Engineer: The site on this DUF302 domain-containing protein from Parvularcula mixes a helix face, rich in charged groups, with neighbouring strands that offer hydrophobic side chains and backbone polar groups. How does a nanobody cover the greasy parts while finding partners for the polar ones?

The target is: MKKAIAAALGVALLAACSGDAPGPRPGDVAVEPQALAPRYVTEPSRFDHDETMRRLYEALDQRDLTVFAVIDHAAGAAQAGLELPEATVVIFGSPAFGTPLMQRDPLMAAELPLRAAVYQDKDGQVSVATTSILAMTRAYPALSEESQRLTRIRGNLDAIVREATGRER

The starting nanobody is: QVQLQESGGGLVQAGGSLRLSCAASGTGYRLPVMGWYRQAPGKQREWVAGILDSGSTEYADFVKGRFTISRDNAKNTVFLQMNSLKPEDTAVYYCNRALRLGSEGYDPWGKGTQVTVSS

In silico complex, binder last:
């Protein structure tokens, strides 16, 4: 409980008084807000990025899941001369979990293997995001025949996220 | 706890080859990201090569084409085949788990294995 509010004296945003920031140009991607079902389940971590990553690897190992790729977006940004807070994607899975889903609908090859992102927002908060199995099931009706398997996969992902973030429930 | 032990170092003439091994022990725990690192006297430890559970590999530029990292998951062992060795490859070599390819090892460092390349 606490509510220690930092009264920031923040002052002054520099007003862009003399800026002539251009509006969108012809051909730009138009972005309009829409109410969409979340494609990802996210959970804030009690730990920093590196400790969250270590915990994530332990949770995957305890479940005998293979790590296929680790993508370090912050390192990639730095190589391009850009800045990005820590953002790391772990692509993981197992043929035993993924193959039956692809047998039901081959387009599942575009969704698998599953992934988790460990990332830090502008306020320094680290979070873990994983694929929403509920959203995936709604997008792929042929998977209805695999409902028990998908329920187990969702339970495993929820446990992996809780263990990685320290957010027990 | 995972225990890591490096071996296979030695003295070799320039142009020669060595194969380093990194044996991991501990209760059934696999290491999803493994790296080889080296430290020459008076220098900082630097990443040499990395390998994933899947067998995908990456290499530091200064060893590309000469070194090959591999793993045998059944034996919990990671290898570094070093060919075309140069005197500047002289260093103590270490293996470790990593959070990302190219990042620092996150376990306490072991003793390493000395590689000495004579001209």
């Amino acid at each position: 409980m606490k509510k220690a509010i930092a009264a920031a004296l923040g002052v002054a945003l520099l007003a862009a008084c003399s800026g002539d920031a251009p509006g969108p140009r012809p051909g730009d991607v138009a972005v309009e807000p829409q109410a969409l079902a979340p494609r990802y389940v996210t959970e804030p971590s009690r730990f920093d990025h590196d400790e969250t990553m270590r915990r994530l690897y332990e949770a995957l190992d305890q479940r005998d899941l293979t790590v296929f790729a680790v993508i370090d977006h912050a390192a990639g940004a730095a190589q391009a001369g850009l800045e990005l807070p820590e953002a790391t994607v772990v692509i993981f899975g197992s043929p035993a979990f993924g193959t039956p889903l692809m047998q039901r609908d081959p387009l599942m090859a575009a969704e698998l293997p599953l992934r988790a992102a460990v990332y830090q927002d502008k306020d320094g908060q680290v979070s873990v995001a994983t694929t929403s199995i509920l959203a995936m099931t709604r997008a792929y009706p042929a998977l209805s025949e695999e409902s028990q398997r998908l329920t187990r996969i969702r339970g495993n992902l929820d446990a992996i996220v809780r263990e990685a973030t320290g957010r027990e429930r | 706890q995972v225990q890591l032990q490096e071996s296979g170092g030695g003295l070799v003439q320039a142009g020669g080859s060595l194969r380093l091994s990194c044996a991991a022990s501990g209760t059934g725990y696999r290491l999803p990201v493994m790296g080889w690192y080296r430290q020459a006297p008076g220098k900082q430890r630097e990443w040499v090569a990395g390998i994933l559970d899947s067998g995908s590999t990456e290499y530091a530029d200064f060893v590309k084409g000469r070194f090959t990292i591999s793993r045998d998951n059944a034996k919990n062992t990671v290898f570094l085949q070093m060919n075309s060795l140069k005197p500047e490859d002289t260093a103590v070599y270490y293996c470790n788990r990593a959070l990302r390819l190219g990042s620092e090892g996150y376990d306490p460092w072991g003793k390493g294995t000395q590689v000495t390349v004579s001209s």

Analyst: Edits to the nanobody let us ask that position by position. The structures and every effect on binding come from computation, not experiment. Numbering runs sequentially along each chain, with no antibody scheme, and each variant is compared with the parent sequence, the best design up to that point.

Engineer: Take leucine 99 to arginine, in CDR3. The leucine lies against Asp50, Met53, Arg54 and Tyr57 of the target helix, and its backbone hydrogen-bonds to Tyr57. Does this edit improve binding, or is it a liability?

Analyst: It's a predicted liability, and the variant has no reliable docked position. Although the target's Asp50 is close, a leucine probably suits the nonpolar surfaces of Met53 and Tyr57 better than a charge placed beside Arg54.

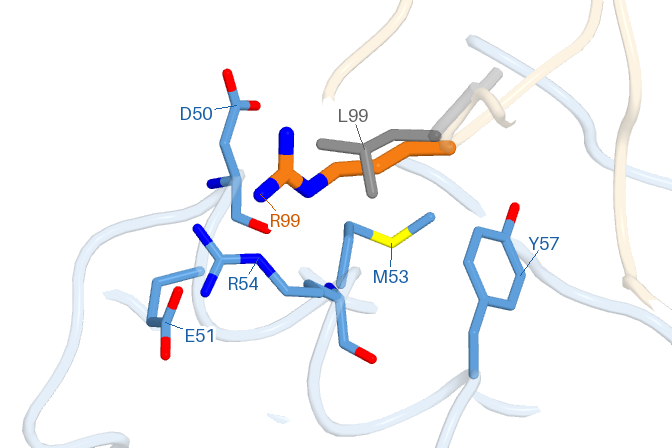
Leucine 99 to arginine, overlaid on the parent pose by target Asp50, Met53, Arg54 and Tyr57, with the old side chain gray, the new one orange and target residues blue. These views use one predicted model apiece and draw its polar contacts as dashes; the text goes by what most predictions agree on, which may be fewer bonds.

Engineer: In CDR2, Ser54 hydrogen-bonds to the backbone of the target's Val67 and Phe68 and rests against Phe68. Gain, loss or no change from serine 54 to threonine?

Analyst: A predicted loss, with the binding mode left uncertain. Threonine keeps the hydroxyl, but its extra methyl may crowd a residue that sits so close to the target's strand.

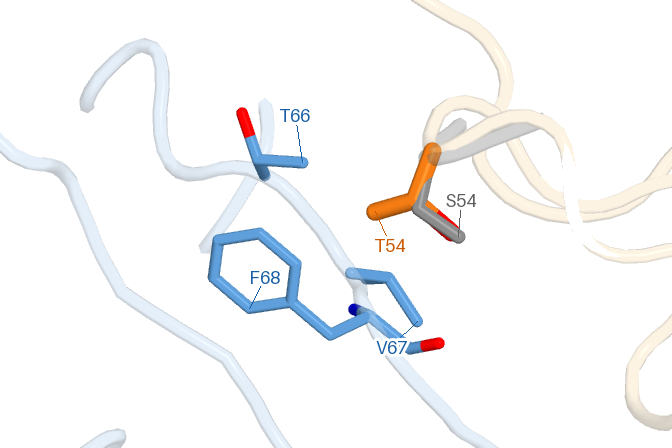
Serine 54 to threonine, overlaid on the parent pose beside target Thr66, Val67 and Phe68.

Engineer: Arg100 in CDR3 forms salt bridges with the target's Asp50, Asp72 and Glu86, and also touches Val70 and Thr88. Would arginine 100 to asparagine be a step backward?

Analyst: Yes, modelled binding worsens, and no dependable complex emerges. A short, neutral amide presumably cannot reach or compensate that cluster of carboxylates.

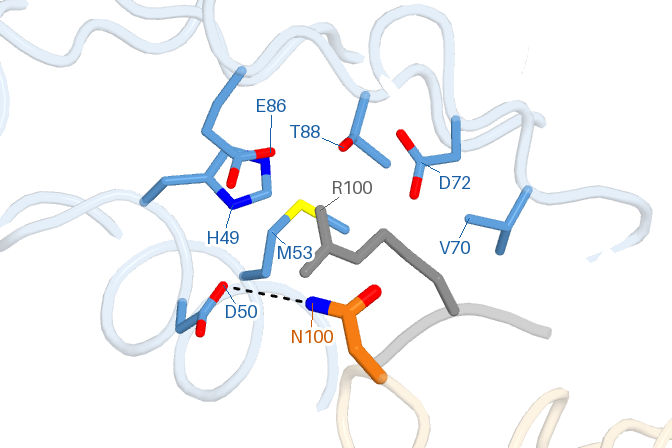
Arginine 100 to asparagine, with target Asp50, Val70, Asp72, Glu86 and Thr88.

Engineer: Tyr106, also in CDR3, leans on the target's Arg54. Is binding worse or better with tyrosine 106 to isoleucine?

Analyst: Neither; it is predicted to be about unchanged. Isoleucine makes no lasting contact with the target, so the ring's contact with Arg54 seems to count for little. The parent sequence stays.

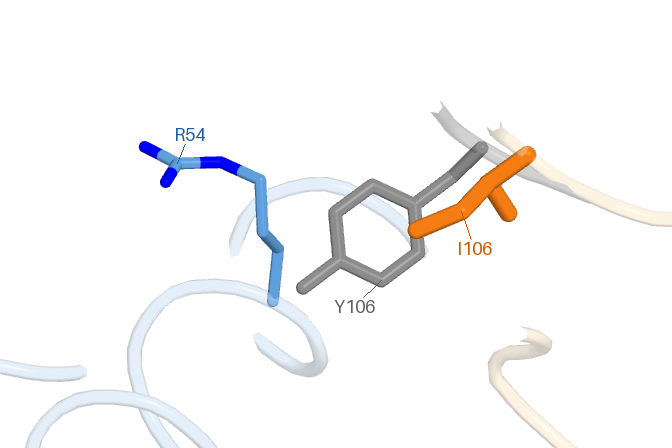
Tyrosine 106 to isoleucine, next to target Arg54.

Engineer: Now leucine 52 to phenylalanine with leucine 99 to threonine. Leu52 in CDR2 touches the target's Ala69, and Leu99 sits on the helix. Is this variant a weaker or stronger partner?

Analyst: Weaker, the prediction suggests, and its placement is unresolved. Phenylalanine may be too bulky over Ala69, or threonine may cover too little of the helix. The two effects cannot be separated.

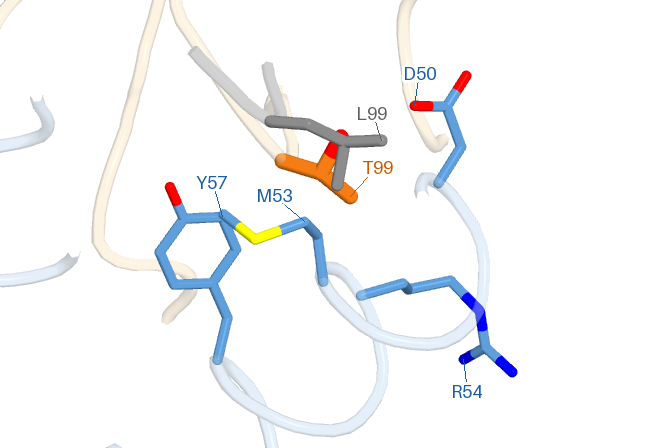
Leucine 99 to threonine, among target Asp50, Met53, Arg54 and Tyr57.

Engineer: Arg30 in CDR1 forms a salt bridge with the target's Asp64, a backbone hydrogen bond to Asp61 and a hydrogen bond to the backbone of Leu65. Tyr106 still meets the target's Arg54. Do arginine 30 to histidine and tyrosine 106 to phenylalanine help, or are they a liability?

Analyst: Together they are a computed liability, without a trustworthy pose. Since position 106 tolerates isoleucine, suspicion falls on histidine, which is shorter than arginine and mostly uncharged. Neither edit appears alone, though.

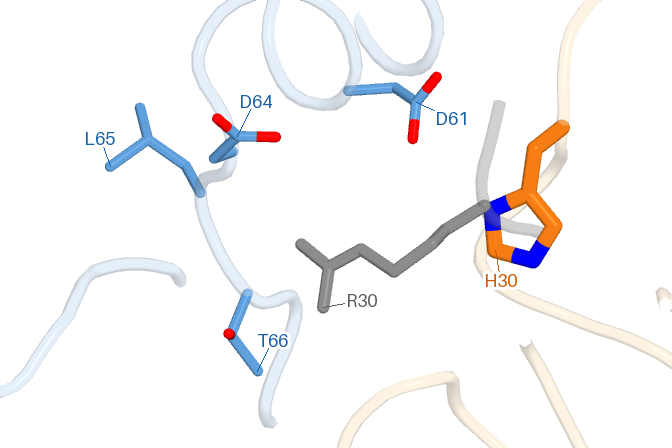
Arginine 30 to histidine, near target Asp61, Asp64, Leu65 and Thr66.

Engineer: Next are leucine 52 to phenylalanine, aspartate 53 to glutamate and serine 54 to glycine. Leu52 meets the target's Ala69, Asp53 touches Val67 and hydrogen-bonds to its backbone, and Ser54 bonds to the backbone of Val67 and Phe68. Gain, loss or no change?

Analyst: A loss is predicted, and the nanobody finds no clear seat. Adding bulk, lengthening a side chain and removing a hydroxyl could each upset CDR2's fit along the strand.

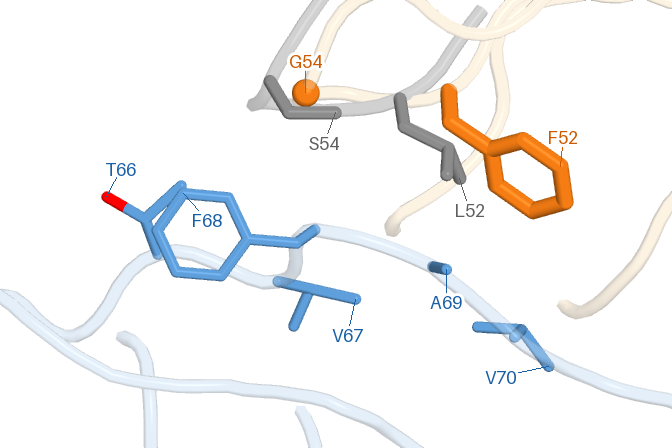
Leucine 52 to phenylalanine and serine 54 to glycine, along target Thr66 through Val70.

Engineer: Consider leucine 52 to alanine, leucine 99 to arginine and arginine 100 to lysine. These residues contact the target's Ala69, helix and acidic cluster, respectively. Would this be a step backward?

Analyst: Yes, predicted binding worsens, and the docking is again doubtful. Arginine at 99 is unfavorable by itself and could account for that, so this says little about the other edits.

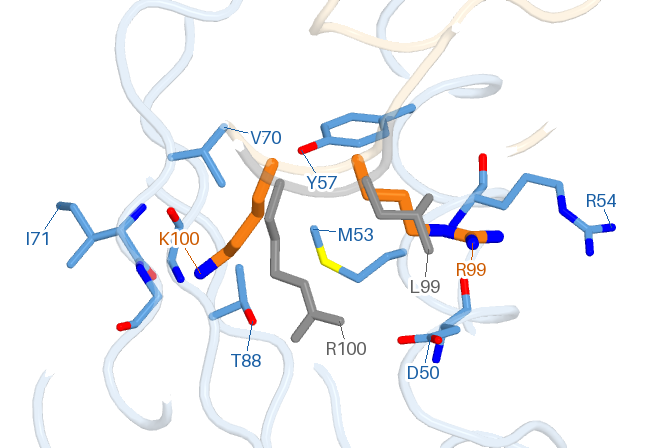
Leucine 99 to arginine and arginine 100 to lysine, overlaid on the parent pose with target Asp50, Met53, Arg54, Tyr57, Val70 and Asp72.

Engineer: What about leucine 31 to tyrosine with aspartate 53 to asparagine? Leu31 in CDR1 has no consistent target contact, and Asp53 engages the target's Val67. Is binding worse or better?

Analyst: Better, as modelled, and this becomes the parent sequence. Tyr31 just grazes the target's Asp61. Asn53 hydrogen-bonds to the backbone of both Leu65 and Val67 and lies against Thr66 and Val67. An amide can donate hydrogen bonds to backbone carbonyls, which a carboxylate cannot, so it plausibly suits this strand, though the credit belongs to the pair. The gain comes even though Ser54 loses its hydrogen bond to the target's Phe68, and Arg100 its salt bridge to Asp50.

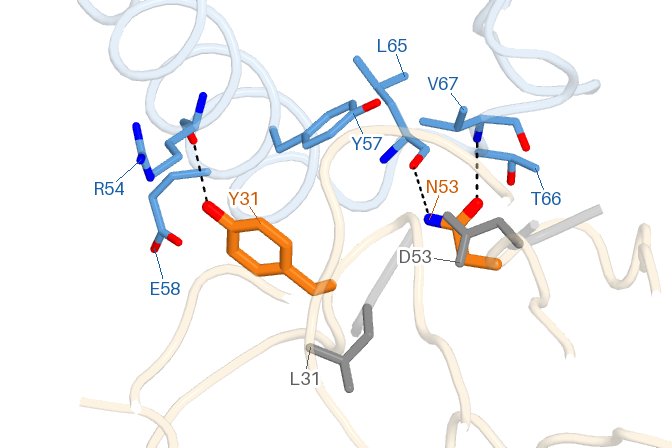
Aspartate 53 to asparagine and leucine 31 to tyrosine, with target Arg54, Tyr57, Glu58, Leu65, Thr66 and Val67.

Engineer: With Tyr31 only brushing the target's Asp61, is the tyrosine 31 to isoleucine variant a weaker or stronger partner?

Analyst: Much weaker, by the prediction, with no settled pose. So light a contact doesn't explain that. Perhaps the ring supports the shape of CDR1, or a beta-branched residue distorts it.

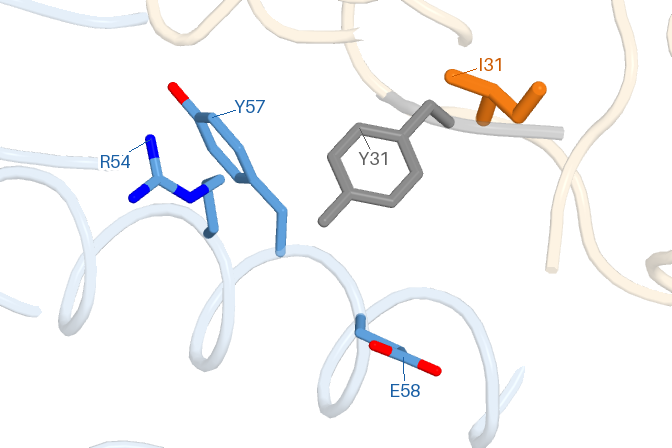
Tyrosine 31 to isoleucine, near target Arg54, Tyr57 and Glu58.

Engineer: Ser56 in CDR2 skims the target's Phe68, and Leu99 keeps its place on the helix. Do serine 56 to threonine and leucine 99 to serine improve binding, or are they a liability?

Analyst: They are a large predicted liability, and no convincing complex forms. A small polar serine would leave the target's Met53 and Tyr57 poorly covered, which fits the other replacements at 99, but threonine 56 may contribute too.

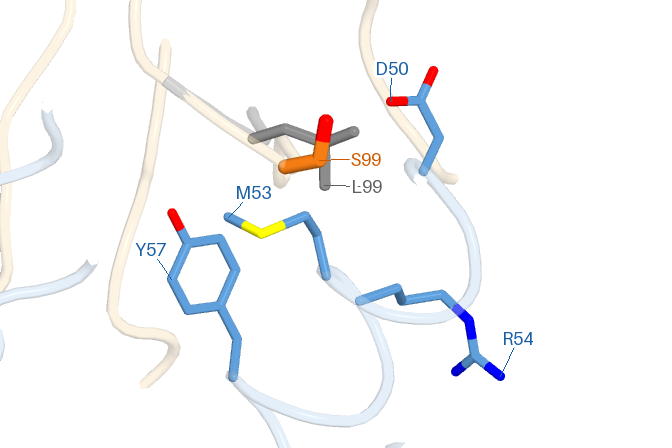
Leucine 99 to serine, facing target Asp50, Met53, Arg54 and Tyr57.

Engineer: In this parent sequence, Arg100 rests on the target's Asp72, forms a salt bridge with it and hydrogen-bonds to Thr88. Gain, loss or no change from arginine 100 to lysine alone?

Analyst: A computed gain, and it is carried forward. Lys100 keeps the contact with the target's Asp72 and forms salt bridges with both Asp72 and Glu86. Its compact charged tip may fit between them better than arginine's broad one. The earlier variant containing this lysine had other edits that probably masked any benefit.

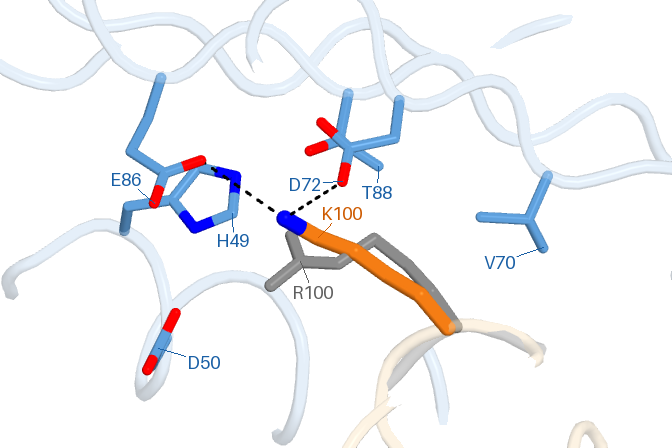
Arginine 100 to lysine, with target Asp50, Val70, Asp72, Glu86 and Thr88.

Engineer: Now tyrosine 29 to arginine, asparagine 53 to glutamine and leucine 99 to tyrosine. Tyr29 in CDR1 starts out against the target's Glu58 and Asp61 but by now has no persistent contact. Asn53 bonds to the target's Leu65 and Val67 backbone, and Leu99 covers the helix. Would this be a step backward?

Analyst: Yes, a long one in the prediction, and the pose cannot be trusted. Glutamine may overshoot the backbone groups and tyrosine may be too large for the leucine's niche, but no single edit can be blamed.

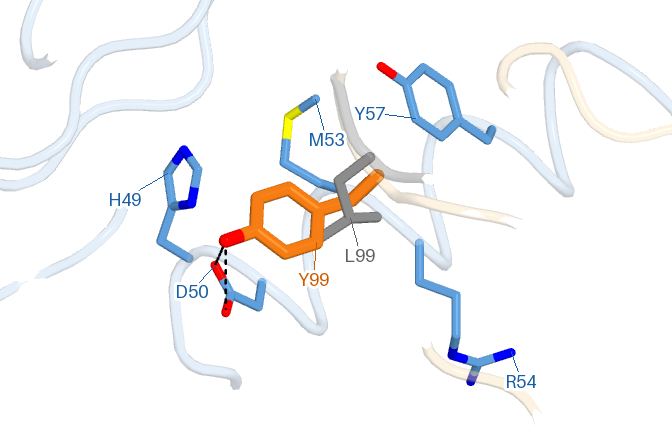
Leucine 99 to tyrosine, beside target His49, Asp50, Met53, Arg54 and Tyr57.

Engineer: Take tyrosine 29 to serine, valine 33 to leucine and glutamate 58 to glutamine. Val33 in CDR1 contacts the target's Tyr57, while the nanobody's Tyr29 and its CDR2 Glu58 hold no regular contact. Is binding worse or better?

Analyst: Better, according to the model, so all three enter the parent sequence. Leu33 lightly touches the target's Tyr57 and Val70, and Ser29 and Gln58 stay out of steady contact. These contacts hardly explain the gain. Removing a negative charge might help against an acidic site, but that is conjecture.

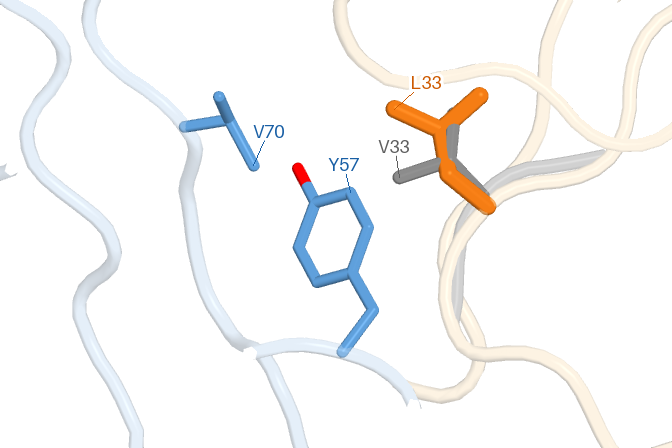
Valine 33 to leucine, with target Tyr57 and Val70.

Engineer: Leu101 in CDR3 has no stable contact with the target. Is the leucine 101 to proline variant a weaker or stronger partner?

Analyst: Stronger, it appears from the prediction, and the edit is kept. Pro101 sits against the target's Val70, and its ring may also stiffen the loop beside Leu99 and Lys100. CDR1 contacts shift as well: Gly28 and Arg30 gain backbone hydrogen bonds to the target's Asp61, and Arg30 bonds to Thr66 while giving up its salt bridge with Asp64.

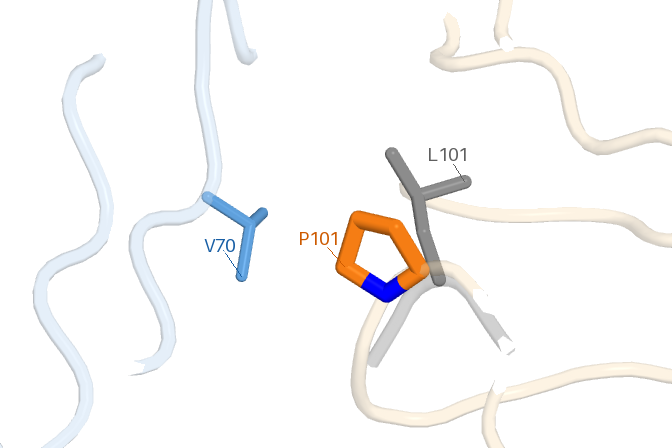
Leucine 101 to proline, beside target Val70.

Engineer: Which design comes out best overall?

Analyst: That one. It carries Ser29, Tyr31, Leu33, Asn53, Gln58, Lys100 and Pro101, and is predicted to bind far better than the start, with a confidently modelled interface. In it, Tyr31 and Pro32 lie against the target's Tyr57, and the nanobody's Arg97 forms a salt bridge with the target's Glu58.

Its sequence is: QVQLQESGGGLVQAGGSLRLSCAASGTGSRYPLMGWYRQAPGKQREWVAGILNSGSTQYADFVKGRFTISRDNAKNTVFLQMNSLKPEDTAVYYCNRALKPGSEGYDPWGKGTQVTVSS

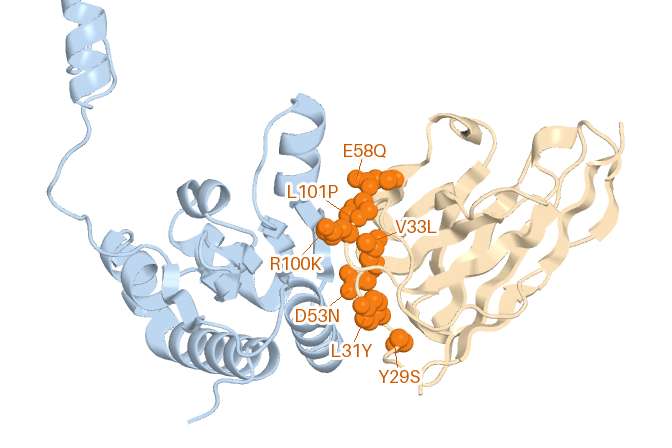
The whole final complex, with the target pale blue, the nanobody pale orange and side chains that differ from the start as orange spheres.

Engineer: So what does this target want from a binder?

Analyst: The predictions favor a medium-sized aliphatic residue, leucine, at 99, covering the target's helix around Met53 and Tyr57. Position 100 wants a long, positive side chain for the target's Asp72 and Glu86, preferably lysine, followed by proline against Val70. Along the target's strand, they favor Leu52 and compact polar residues that bond to backbone, Asn53 and Ser54. In CDR1 they favor Tyr31 and, less certainly, Arg30, whereas position 106 looks more forgiving.

They argue against arginine at 99, asparagine at 100, and beta-branching at 31 or 54. Small polar or aromatic residues at 99, phenylalanine at 52 and longer side chains at 53 also look unwise, although that evidence comes only from combined edits.